# Helix against helix: a minibinder for a WXG100 protein

The target was a WXG100 family type VII secretion target from Neobacillus niacini: MGINVHLAHSQANKISHYASTLRDVQQHLMQTRGSLNNGWQAQEMLYVNQAIEQMNREMMALASKLEGISSDISSAADGIKQEEEAKAKADSEAKAKAEAKKAHEKK

The starting minibinder had 88 residues: DKEKKEKKKAIEKAKEKLTKKIKKKLKELKKKKGSKASDAKIKLLTLLKEAVEAVAKARAIEIEFGDSEEAFEELKKFYKILLVIIDA

Predicted starting complex, target first:
């Protein structure tokens, strides 16, 4: 059994891209809030601003969580690959030892 | 795993409902001649439509690979906050 390390890294990169998308949207939301404060002067703006600030904090926290998940996937895939390489080396050495023994016994 | 599938289905259904609500509000605002406030609200709602998509995708990832209960509860909070802005 082997994990497809390339596929795992591709998924991690895709998740990191979603984190970047969240940060981009968060930055645009903060810019739009500035425009709202200049153009929309109603009593509702107090709670709209509070809602936007809360959304911004939540989106920042979520982006950080996605980067963590991306890192965890990459680290797990790398660890599994190292384990598989160690096993393949051990199997190759065992095969070489068995072939050497067979050649010796033939003589 | 069945529970995770149900949570993902619920967030997708709620996303579609919110997106439809945002589109309806955008259509109403665009029918009126633009003011500074109306133009600003159109820009905000357009960004919120993108935010719903991005957050829903991100929470679905968190449901699959992270704390699925926390992800679901946080998404419900996000949707409530979004409704405050839409209805303002």
């Amino acid at each position: 059994m082997g994990i497809n390390v390339h596929l795992a890294h591709s998924q991690a990169n895709k998740i990191s891209h979603y984190a970047s998308t969240l940060r981009d949207v968060q930055q645009h939301l903060m810019q739009t809030r500035g425009s709202l404060n200049n153009g929309w002067q109603a009593q509702e703006m107090l709670y709209v601003n509070q809602a936007i600030e809360q959304m911004n904090r939540e989106m920042m926290a979520l982006a950080s969580k996605l980067e963590g998940i991306s890192s965890d996937i990459s680290s797990a895939a790398d660890g599994i690959k190292q384990e598989e390489e160690a096993k393949a080396k051990a199997d190759s050495e065992a095969k070489a030892k068995a072939e050497a023994k067979k050649a010796h016994e033939k003589k | 795993d069945k529970e995770k599938k149900e949570k993902k289905k619920a967030i997708e259904k709620a996303k579609e409902k919110l997106t439809k609500k945002i589109k309806k509000k955008l259509k109403e605002l665009k029918k009126k001649k633009g003011s500074k406030a109306s133009d600003a609200k159109i820009k905000l709602l357009t960004l919120l439509k993108e935010a719903v998509e991005a957050v829903a995708k991100a929470r679905a990832i968190e449901i699959e690979f992270g704390d699925s209960e926390e992800a679901f509860e946080e998404l419900k909070k996000f949707y409530k906050i979004l409704l405050v802005i839409i209805d303002a």

The site was a long, largely helical surface, running from the target's W40 loop past L36, M55 and L62 to I15 and I69. The binder laid its second and third helices along it. Nothing here was measured: every structure and binding outcome is a computed prediction. Each mutant was built on, and compared with, the incumbent, the best design up to that point.

## The W40 end and the L62 patch

K41A trimmed a binder lysine that lay against the target's W40. The mutant was predicted to bind much more weakly, and no reliable pose emerged. Lysine's long aliphatic stem can cover part of an indole ring, which a methyl group probably could not do.

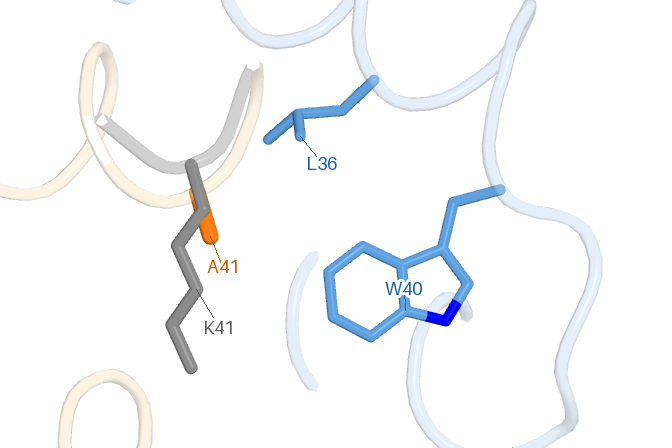
Binder replacement K41A near target L36 and W40, with the old side chain gray, the new one orange and target residues blue. These views use one predicted model apiece and draw its polar contacts as dashes; only those that persist from model to model count as bonds in the text.

A58Y put a large aromatic where the binder's alanine met target L62 and L66. The predicted effect was strongly negative, again without a trustworthy pose. The helices presumably approached too closely here to admit a ring.

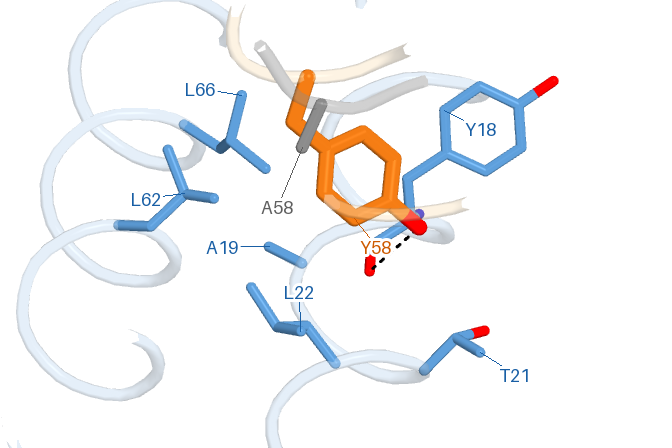
A58Y among target residues including Y18, L22, L62 and L66.

At the binder's C terminus, A88G removed a methyl group that touched target W40. This mutant was predicted to bind far more weakly and could not be placed with confidence. Lost nonpolar contact and a looser chain end may both have contributed, though the effect was large for so small a change.

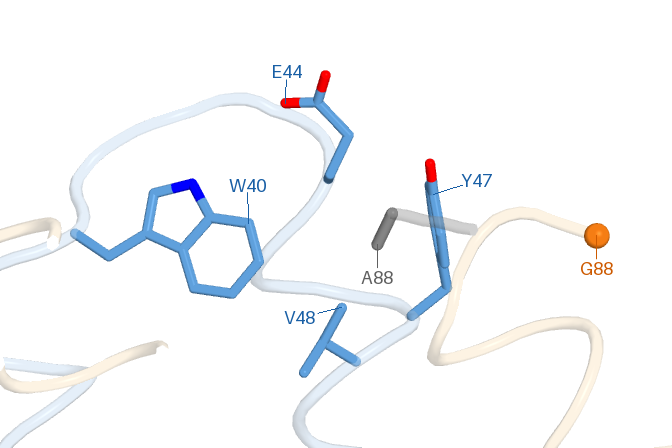
A88G, laid onto the earlier design's pose, with target W40, E44, Y47 and V48.

## Around T32

L47V shortened a binder leucine that rested on target H28 and T32. The mutant was predicted to bind much more tightly and became the incumbent. Valine kept those neighbours and added L29, while the binder's E50 reached target V25 and its V55 eased away from target L62. The shorter side chain probably let the helices settle together better.

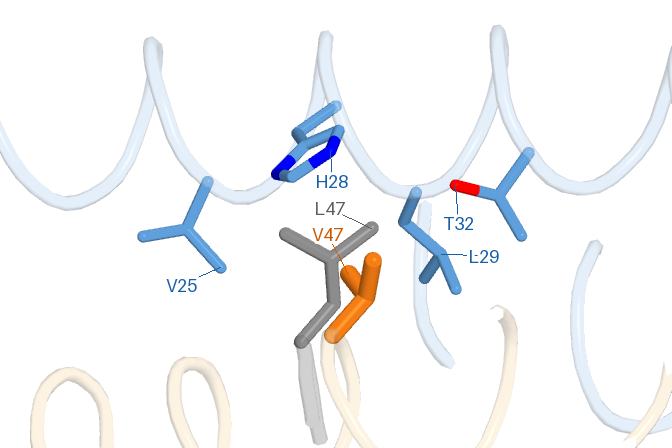
L47V with target V25, H28, L29 and T32.

K43E reversed the charge of a binder lysine that by now only grazed target T32. Predicted binding was essentially unchanged, so the incumbent stayed. Glutamate did lie against T32, but that neutral neighbour apparently cared little about the sign of the charge.

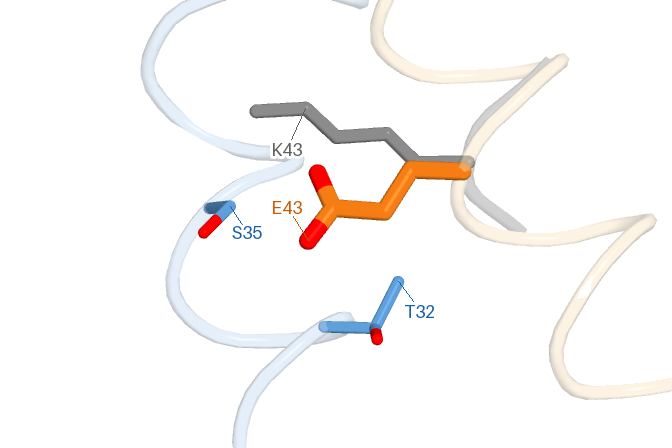
K43E beside target T32 and S35.

## Beside G39 and W40

A40L enlarged a binder alanine that sat against target L36 and G39. Much weaker binding was predicted. Leucine added target S35, and the binder's K43 pressed closer to T32. However, binder A37 lost both its backbone hydrogen bond to target G39 and its contact with W40, and binder L44 left target I52. The branched side chain may have wedged this end open.

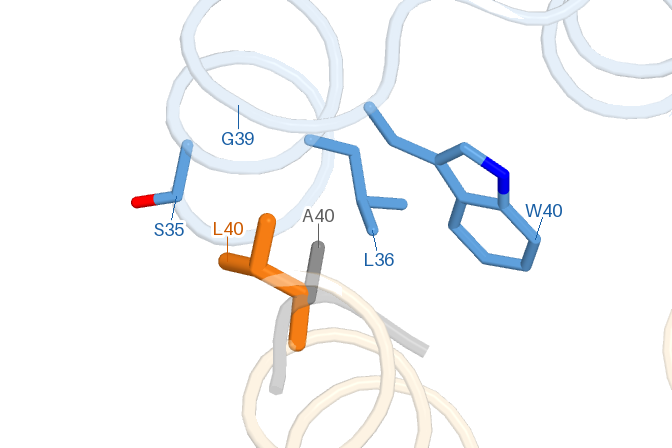
A40L with target S35, L36, G39 and W40.

A40E offered the same alanine's place, next to target L36 and G39, to an acid. The predicted effect was neutral, and the incumbent stood. Glutamate kept only L36, and binder V47 slipped off target T32. Binder A37 lost the same contacts as with leucine, so neither that loss nor side-chain length alone explained the leucine result. Perhaps the more flexible glutamate could turn toward solvent.

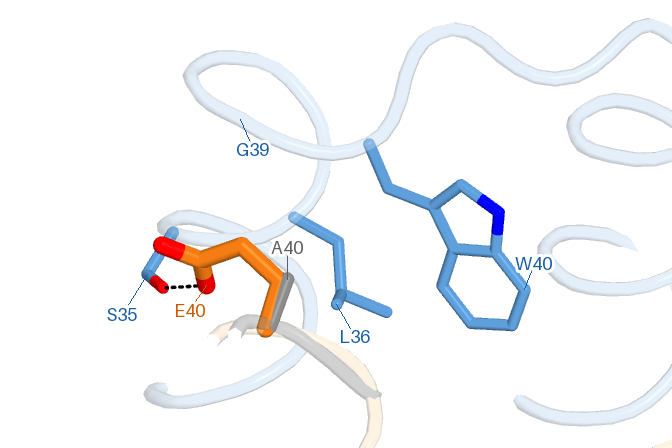
A40E with target S35, L36, G39 and W40.

K41Y exchanged the binder lysine on target W40 for an aromatic residue. The predicted effect was strongly negative. Tyrosine still touched W40, but the hydrogen bond from binder A37 to target G39 disappeared, as did the contacts of binder L44 and V47 with target L36 and T32, respectively. Taken with K41A, this suggested a need for both reach and flexibility.

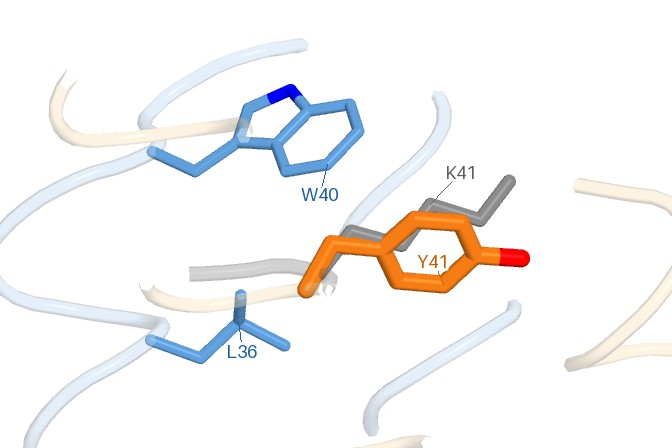
K41Y near target L36 and W40.

A88K lengthened the binder's terminal alanine, which in the incumbent touched target W40 and Y47. This mutant was predicted to bind more weakly. Lysine merely brushed target E44 and Y47, forming no salt bridge. Nearby, binder K36 and A37 lost their hold on target G39, and A37 traded packing against W40 for a backbone hydrogen bond to it; binder I85 gained target M55. Since glycine had also fared poorly, a small nonpolar side chain seemed to suit this corner.

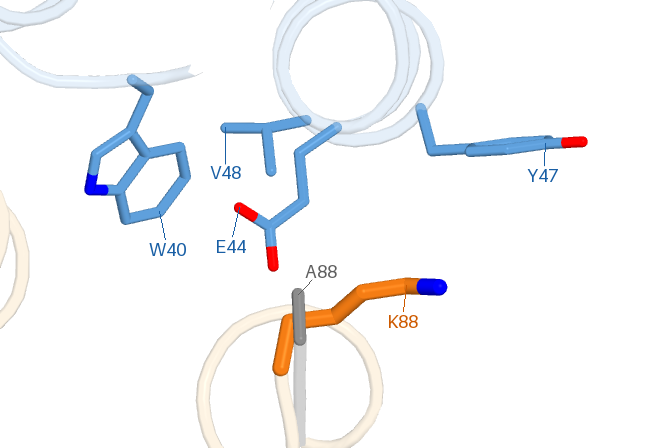
A88K with target W40, E44, Y47 and V48.

## The middle of the interface

L48G removed the binder side chain that lay on target M55. The mutant was predicted to bind far more weakly. Glycine made no lasting contact with the target, probably leaving a hydrophobic gap and destabilizing its own helix as well.

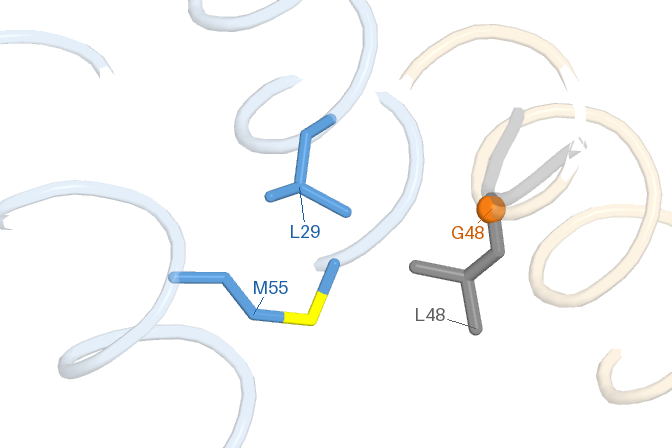
L48G with target L29 and M55.

V47M put a longer, unbranched side chain in place of the binder valine touching target H28, L29 and T32. The predicted effect was negative. Methionine kept H28 and L29 but reached V25 instead of T32. As with the original leucine, the extra length seemed to fit less well.

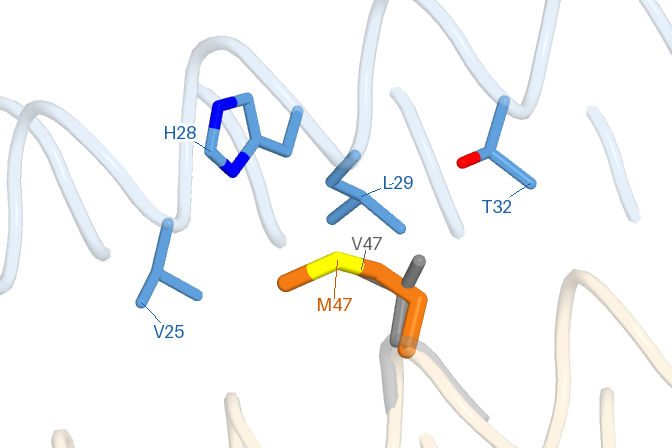
V47M with target V25, H28, L29 and T32.

V47N set a polar amide at the same binder position, against target H28, L29 and T32. Binding was predicted to be much weaker. Asparagine hydrogen-bonded to T32 but gave up valine's packing, although binder L48 picked up target L29. The bond probably did not repay the cost of taking an amide out of water.

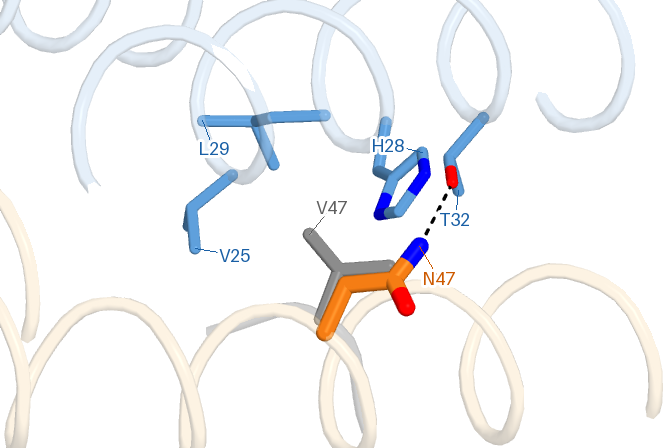
V47N with target V25, H28, L29 and T32.

V55I added a carbon to a binder valine in only glancing contact with target L22, M59 and L62. The mutant was predicted to bind more weakly. Isoleucine settled against M59, but binder F78 lost that same methionine, while binder V84 gained target A51. The added bulk may simply have displaced a useful neighbour.

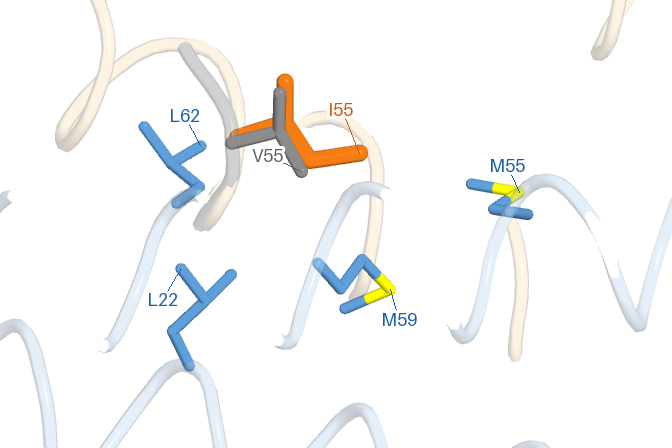
V55I among target L22, M55, M59 and L62.

K77A removed a charge from the binder's third helix, at a position with no persistent target contact. Predicted binding hardly moved, and the replacement was not kept. Alanine made no steady contact either, consistent with a position outside the interface.

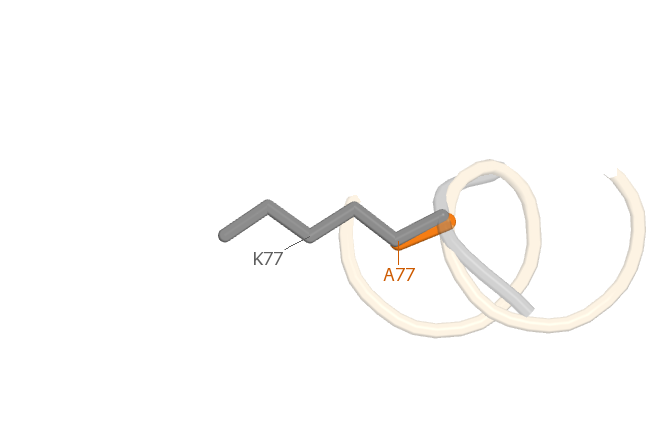
K77A, with no target residue close enough to be drawn.

V47S substituted a small hydroxyl side chain for the binder valine on target H28, L29 and T32. The predicted effect was negative, though less so than for asparagine. Serine touched L29 and hydrogen-bonded to T32 but lost H28, and binder E50 left target V25. Smallness alone was apparently insufficient; valine's nonpolar surface seemed to matter too.

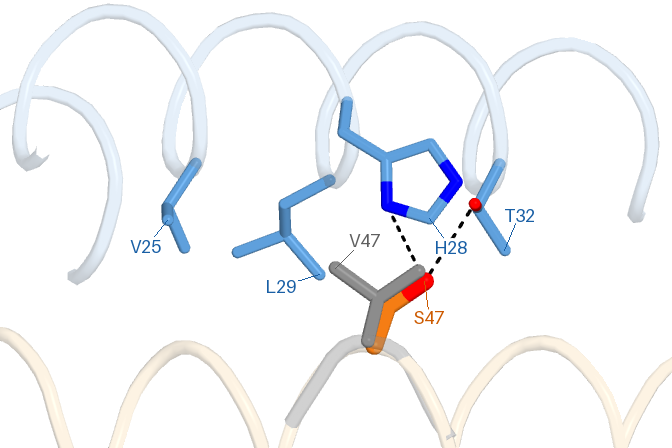
V47S with target V25, H28, L29 and T32.

## The I69 end

G66Q added a side chain at the end of the binder's second helix, where glycine had made no stable target contact. The mutant was predicted to bind more tightly and became the incumbent. Glutamine lay against target I69, while the salt bridge between binder E70 and target K65 was lost. Covering the isoleucine with glutamine's methylene groups plausibly outweighed that ion pair.

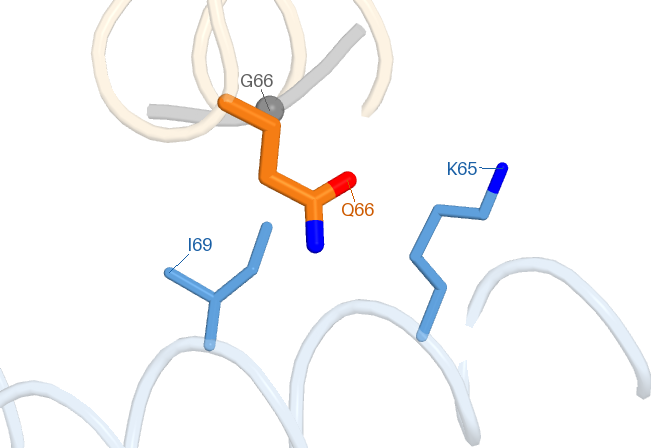
G66Q beside target K65 and I69.

## What the target wants

The best design overall carried L47V and G66Q. It had a confidently modelled interface and was predicted to bind much more tightly than the start: DKEKKEKKKAIEKAKEKLTKKIKKKLKELKKKKGSKASDAKIKLLTVLKEAVEAVAKARAIEIEFQDSEEAFEELKKFYKILLVIIDA

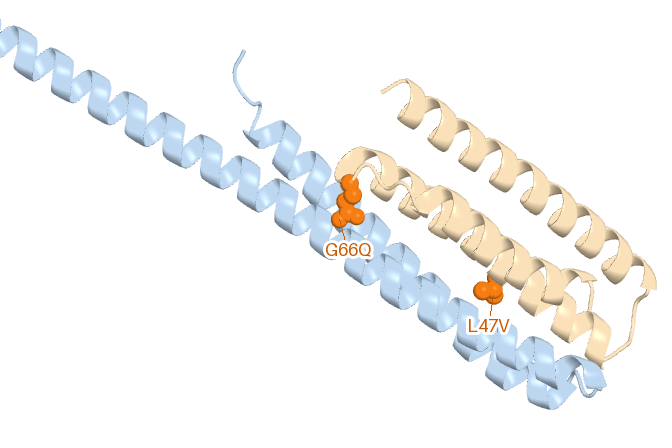
The final complex, with the target pale blue, the binder pale orange and the side chains that differ from the start as orange spheres.

The predictions favor a closely fitted, mostly nonpolar binder face. That means compact valine at 47 against target H28 and L29, leucine at 48 on target M55, and lysine's flexible stem at 41 on target W40. They favor alanine at binder positions 58 and 88, and glutamine at 66 to reach target I69. The binder's L44, I61, F65, F78 and I81 supplied further hydrophobic packing, and its E62 paired with target K65, although none of these was varied.

Glutamate at binder position 40 or 43 and alanine at 77 were tolerated without predicted gain. The predictions argue against leucine at 40, extra bulk at 55, 58 or 88, and alanine or tyrosine at 41. They also disfavor glycine at 48 or 88, and longer or polar side chains at 47, even ones that hydrogen-bond to the target.